User: My target is a tail assembly chaperone from Pseudonocardiaceae, possibly just one domain of it.

Target sequence: MSNNVFTLDDLRAEIERQYAPLSFSADGEEFVLRSLLRIGKKDREAILGKLKTLEDTDESTFSEAELVEILKFVLGAVVADGKGPRLLTILGDDLLLLRGLMERWTEATQPGEALPSPA

Starting minibinder, 93 residues: SKKSEEYKRKYRKIKKEFKKAKKVVEEIIESEEEVDEEEIEEILEQLRELISQIRELAKEIREEGGPPVNEILYLLLIFNLYDQLYAIKLAER

Structure prediction before any mutation:
Amino acid sequence: MSNNVFTLDDLRAEIERQYAPLSFSADGEEFVLRSLLRIGKKDREAILGKLKTLEDTDESTFSEAELVEILKFVLGAVVADGKGPRLLTILGDDLLLLRGLMERWTEATQPGEALPSPA
Amino acid sequence: SKKSEEYKRKYRKIKKEFKKAKKVVEEIIESEEEVDEEEIEEILEQLRELISQIRELAKEIREEGGPPVNEILYLLLIFNLYDQLYAIKLAER
């Protein structure tokens, strides 16, 4: 009996399923939000640096304006194909849109697929 | 305000457990010693449970009309630690 051999394409397909991005459309354009685990190290470190206050304190004291800034920074950094600035123009400073998209993104790109049931 | 204090207490508990898990993962990384696969998997399961707990908390806050933005952003810290540990698991096996 010979050993099974996988292909690089099989490995790529498995990684793509495990770290699937969130795809959506806005204003007739398509956008892709990459998994935090699939963006560049420099961008990931920048995101984590902005979140350090959450780790260091018992309670965040971010103002609404600071939350908008952080949400925009994170969402803009994870957009594929350099389309971050365009998406942020569409979203503006609408905290409910930014939060809603953030929630969908974290749900879609959660490592380990921890969700036990359908929506 | 009673519900607000309850949410703060739950959030602090999640953060406390995350910090304990983070310290263990950092010790694993720094020691460079091989770690038993079962130990790694236990920590990964712990992190998955924390993700579930913070999502449930965010849902409760949202249902009460609050903005659970800090809780949702905290998920990114948990995701990063999960990735670091998972990468170690893959490199060893």
């Amino acid at each position: 009996m010979s050993n099974n051999v996988f292909t690089l394409d099989d490995l790529r397909a498995e990684i793509e399923r495990q770290y699937a991005p969130l795809s959506f459309s806005a204003d007739g354009e398509e956008f892709v939000l990459r998994s935090l685990l699939r963006i560049g190290k420099k961008d990931r470190e920048a995101i984590l640096g902005k979140l350090k206050t959450l780790e260091d304190t018992d309670e965040s004291t971010f103002s609404e304006a600071e939350l908008v800034e952080i949400l925009k920074f994170v969402l803009g950094a994870v957009v594929a194909d350099g389309k971050g600035p365009r998406l942020l123009t569409i979203l503006g400073d609408d905290l409910l849109l930014l939060r809603g998209l953030m929630e969908r993104w974290t749900e879609a790109t959660q490592p380990g697929e921890a969700l036990p049931s359908p929506a | 305000s009673k519900k607000s204090e309850e949410y703060k207490r739950k959030y602090r508990k999640i953060k406390k457990e995350f910090k304990k898990a983070k310290k263990v993962v950092e010790e694993i990384i720094e020691s460079e010693e091989e770690v038993d696969e079962e130990e790694i998997e236990e920590i990964l399961e712990q992190l998955r449970e924390l993700i579930s707990q913070i999502r449930e908390l965010a849902k409760e806050i949202r249902e009460e009309g609050g903005p659970p933005v800090n809780e949702i952003l905290y998920l990114l810290l948990i995701f990063n630690l999960y990735d670091q540990l998972y990468a170690i698991k893959l490199a060893e096996r």

What is the site like?

Advisor: It is mostly helical, with hydrophobic target residues such as L51, L54 and W105 alongside acidic E55 and E103. The binder's third helix supplies most contacts. All structures and outcomes here are model-based predictions, untested by experiment. Each candidate is compared with the reference, the best design so far.

User: If K22R, Y82H and D83P were the only differences from the start, would binding remain the same?

Advisor: No, predicted binding falls sharply. Originally, K22 and D83 form salt bridges with target E55 and R44, and Y82 rests on target P111. The candidate cannot be placed reliably, so its contacts are unknown; proline may distort this part of helix 3.

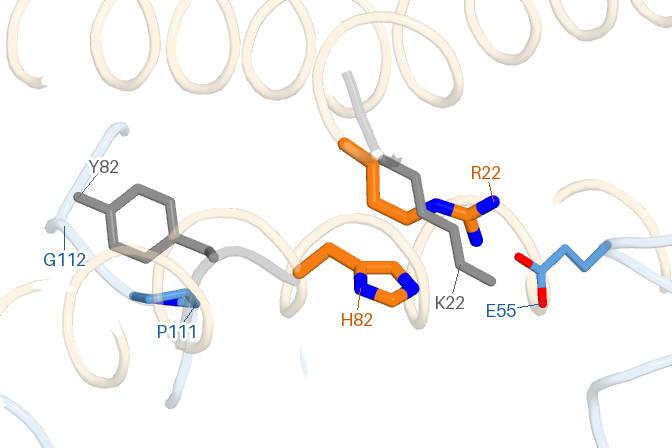
Y82H and K22R overlaid on the earlier pose, with old side chains gray, new ones orange, and target E55, P111 and G112 blue. The close-ups each come from a single predicted structure, whose polar contacts are dashed; the text goes by what most predictions agree on, which may be fewer bonds.

User: Explain briefly how K22Y, L76M and N80M change binding.

Advisor: They severely erode predicted binding. They replace K22's charge and two helix 3 side chains: L76, against target L51, V74 and W105, and N80, against target L48. No dependable binding geometry emerges to explain the loss.

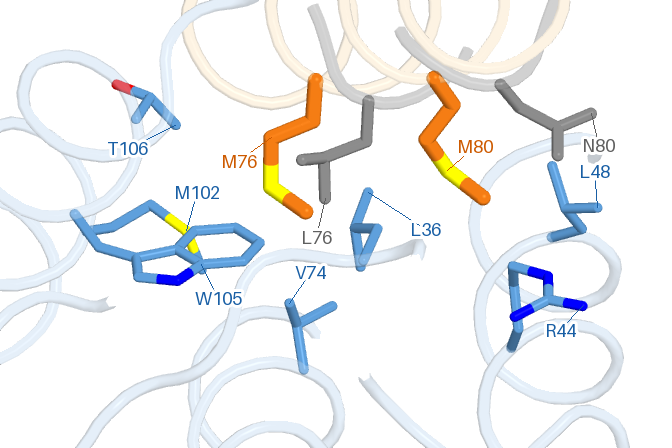
L76M and N80M with target L48, V74 and W105.

User: Before I order R62K and F79Y, do they hurt binding?

Advisor: No, they are predicted to help, and this becomes the reference. K62 in helix 2 keeps the salt bridge to target E103. Y79 in helix 3 still lies against target Q110 and P111, adding a hydrogen bond to target T106's backbone. Its hydroxyl may contribute, though neither edit is isolated.

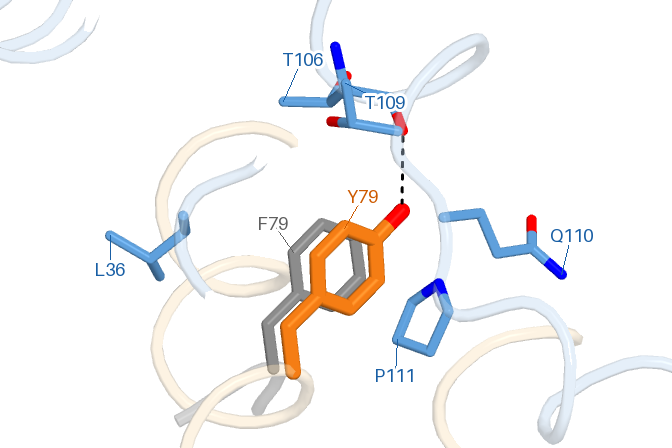
F79Y with target T106, Q110 and P111.

User: Could R12L, R55E and K62R cost the binder some grip?

Advisor: Yes, the modelled grip loosens greatly. Positions 12 and 55, in helices 1 and 2, lose salt bridges to target E59 and E107 respectively, while R62 still pairs with target E103. Trading two positive charges for a neutral and a negative probably suits this acidic surface poorly.

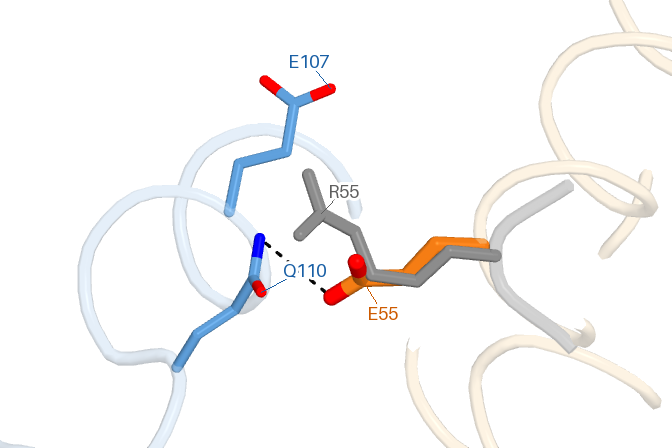
R55E with target E107 and Q110.

User: With only L73K, Y74W and Y79K changed, would binding remain the same?

Advisor: Yes, roughly, in the predictions. K73 leaves target L51 and I70 for target L54 and T57, W74 loses target L54, and K79 hydrogen-bonds to target T109. The binder shifts, and a new salt bridge from K19 to target E55 may help compensate. The reference stands.

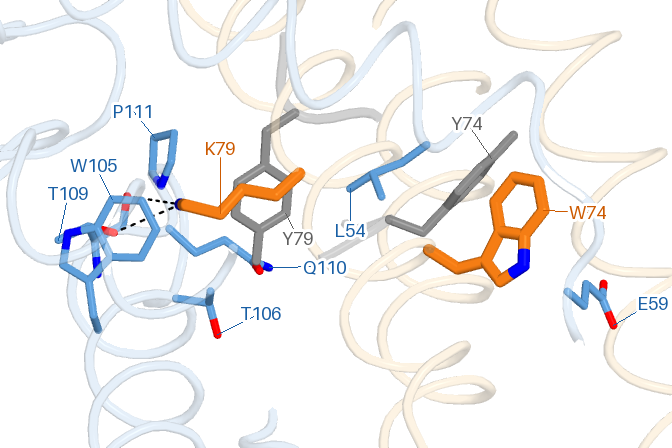
Y79K and Y74W with target L54, E59, T106 and T109.

User: How do F18Y, V69T and Y74F change binding?

Advisor: They boost predicted binding and are carried forward. Y18 in helix 1 settles against target E55, which phenylalanine only grazes. Loop residue T69 retains target L67 and R99, and F74 retains target L54. Elsewhere, Y86 gains a hydrogen bond to target E14, so the benefit may be distributed.

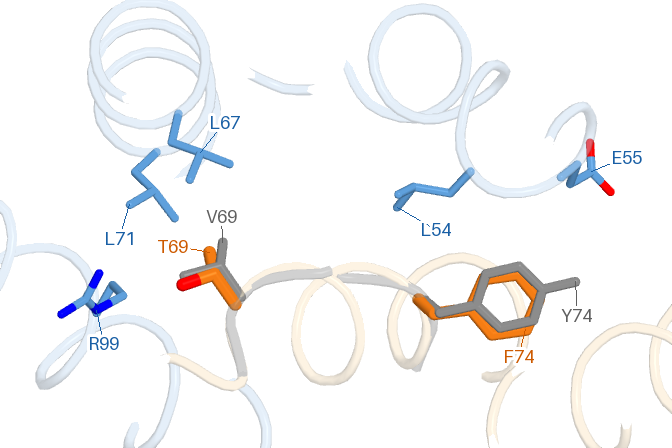
V69T and Y74F with target L54, L67 and R99.

User: Before A58K and P68I go on the order sheet, do they hurt?

Advisor: Yes, predicted binding suffers. Neither position, in helix 2 and the following loop, holds a steady target contact before or after. The binder docks differently, but local contacts don't explain why.

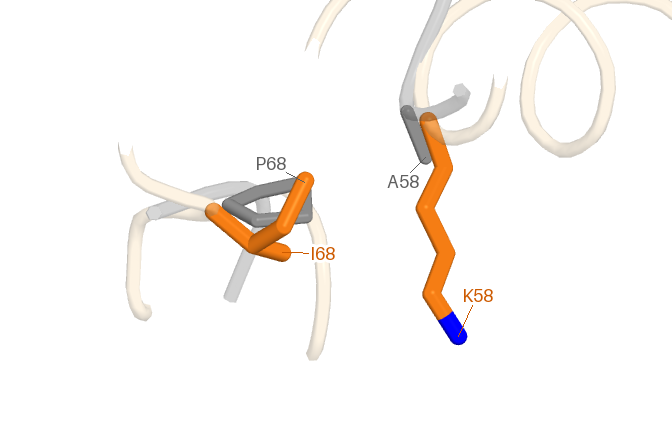
A58K and P68I, with the old binder overlaid on the new pose.

User: Could Y79H and K89I weaken the grip?

Advisor: Yes, the computed grip is far looser. H79 keeps target Q110 but loses target T106 and P111, including the backbone hydrogen bond. Further along helix 3, I89 gives up a salt bridge to target E113. Either loss could matter.

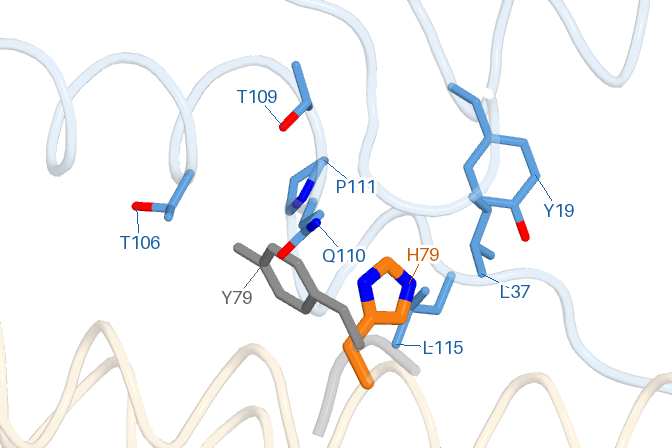
Y79H with target T106, Q110 and P111.

User: If only K22N, P67W and L76Y differed, would binding hold steady?

Advisor: No, it is predicted to drop steeply. N22 loses the salt bridge to target E55, although W67 in the loop gains packing against target L96 and R99. Y76 hydrogen-bonds to target T106 but leaves target L51. The binder shifts, perhaps because tyrosine is too bulky there.

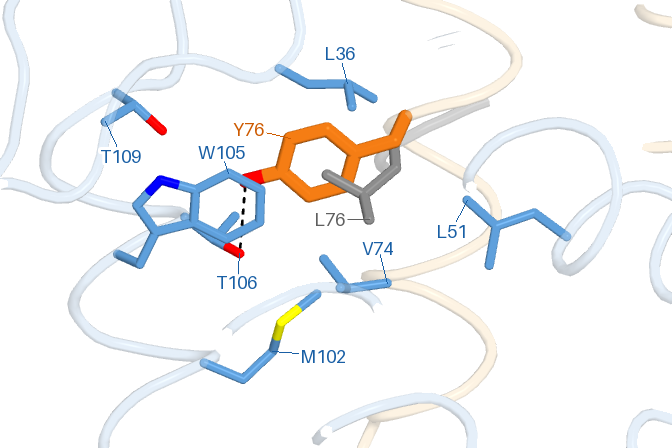
L76Y with target L36, L51, W105 and T106.

User: What do S52E, N70I and L76P do to binding?

Advisor: They boost predicted binding and join the reference. Early in helix 3, I70 trades asparagine's hydrogen bond to target S60 for packing against target E59, F62 and L67, plausibly a better hydrophobic match. P76 keeps target L51, W105 and T106 but loses target L36. E52 merely brushes target P116.

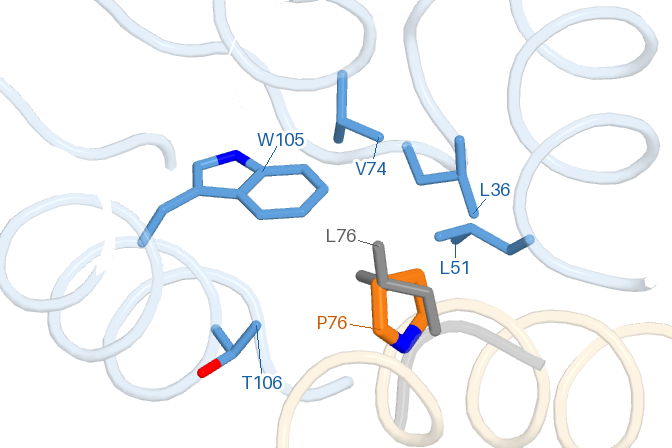
L76P with target L36, L51, W105 and T106.

User: Before I order K22M, I51V and R55M, will binding suffer?

Advisor: No, the prediction is essentially neutral, and the reference stays. M22 loses a salt bridge but still lies against target E55. M55 loses hydrogen bonds but lies against target E107 and Q110, while position 51 remains marginal. Packing by long side chains may suffice at 22 and 55.

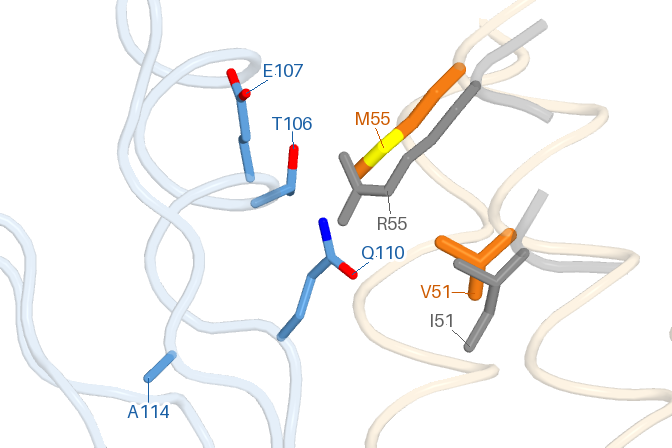
R55M and I51V with target T106, E107 and Q110.

User: Could P68S, P76V and Y79F cost some grip?

Advisor: No, the modelled grip stays about as before, and the edits are not kept. S68 and F79 lose hydrogen bonds to target R99 and T106 respectively, but the ring's packing persists, and V76 meets target L36, L51 and W105. The tyrosine hydroxyl looks dispensable in this setting.

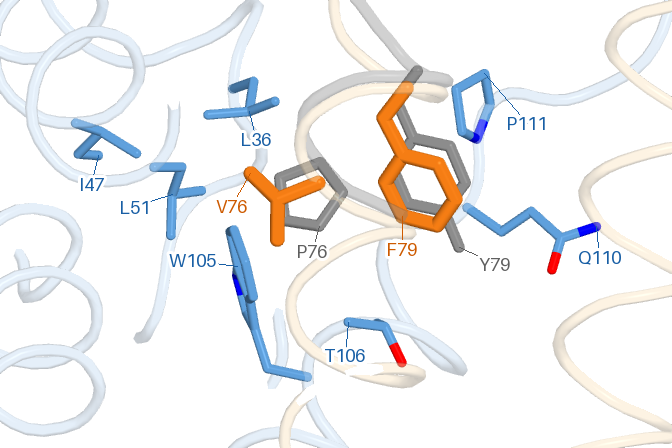
P76V and Y79F with target L51, W105, T106 and P111.

User: Would binding be unchanged with just R12K, K22R and Y79Q?

Advisor: No, it is expected to decrease. Position 12 has little contact to lose, and R22 preserves the salt bridge to target E55. Q79 hydrogen-bonds to target T109 but abandons target T106 and Q110, so lost ring packing may contribute.

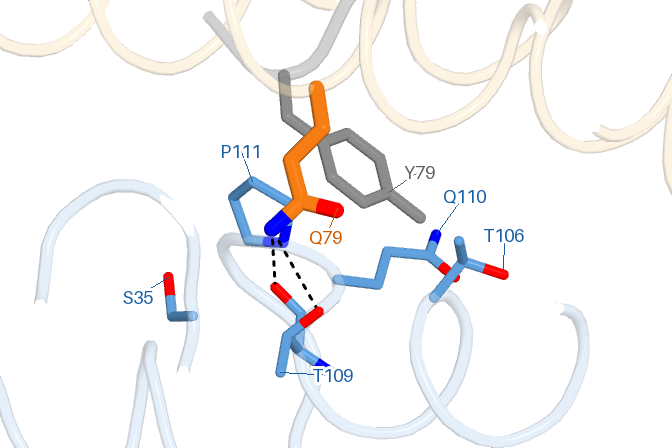
Y79Q with target T106, T109, Q110 and P111.

User: Explain how K19E, I70M and L77Y affect binding.

Advisor: They erode predicted binding. E19 loses a hydrogen bond to target E55's backbone and puts a negative charge nearby. M70 gains target L54 and S60 but loses target L67. Y77 adds hydrogen bonds to the backbone of target L48, L51 and K52, apparently without offsetting the costs.

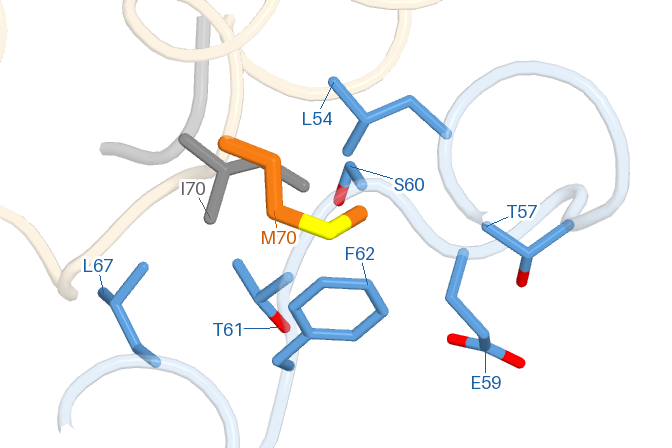
I70M with target L54, S60, F62 and L67.

User: Before I order K62P, P68A and L73E, are they harmful?

Advisor: Yes, predicted binding suffers badly, and the binder shifts. P62 loses the salt bridge to target E103, and A68 the backbone hydrogen bond to target R99. E73 touches target L54 and F62 but leaves target L51, I70 and M102, a hydrophobic patch that probably disfavors a carboxylate.

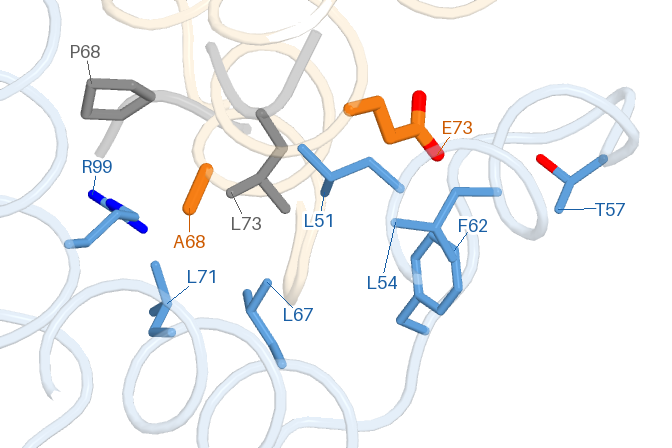
L73E and P68A with target L51, L54, F62 and R99.

User: Could K15L and E52A loosen the grip?

Advisor: No, the predicted grip is much the same, so the reference stands. L15 keeps its packing against target E55 but loses a hydrogen bond to target T57's backbone. A52 gives up only a glancing contact with target P116.

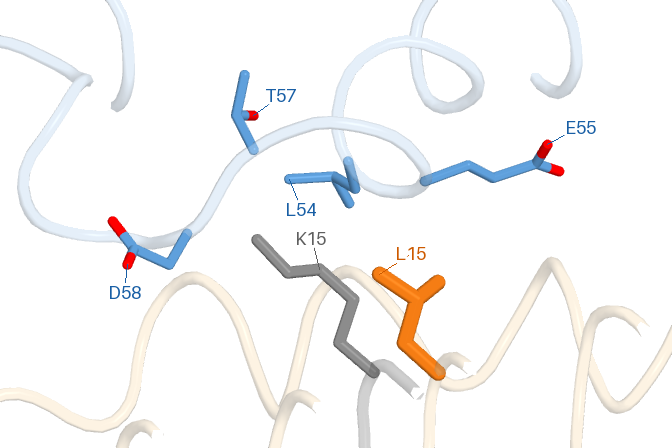
K15L with target L54, E55, T57 and D58.

User: Which design is best overall?

Advisor: The one carrying F18Y, S52E, R62K, V69T, N70I, Y74F, L76P and F79Y. It is predicted to bind far better than the start, with a confidently modelled interface.

Its sequence: SKKSEEYKRKYRKIKKEYKKAKKVVEEIIESEEEVDEEEIEEILEQLRELIEQIRELAKEIKEEGGPPTIEILFLPLIYNLYDQLYAIKLAER

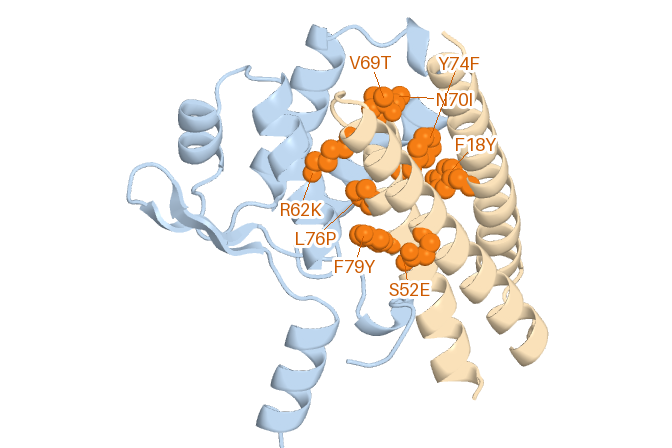
The final complex, with the target pale blue, the binder pale orange, and side chains that differ from the start as orange spheres.

User: What does this target want from a binder?

Advisor: The predictions favor a largely hydrophobic helix 3: I70 against target F62 and L67, and L73, F74 and L77 across target L48, L51 and L54. They favor compact proline or valine at 76, beside target W105, and tyrosine or phenylalanine at 79, against target T106, Q110 and P111. Around that core, they favor Y18 against target E55 and a positive residue at 62 for target E103, while 22 and 55 tolerate methionine.

They argue against acids at binder positions 19, 55 and 73, tyrosine at 76, histidine or glutamine at 79, and proline at 62 or 83. Since every candidate combines edits, each single-position preference is an inference.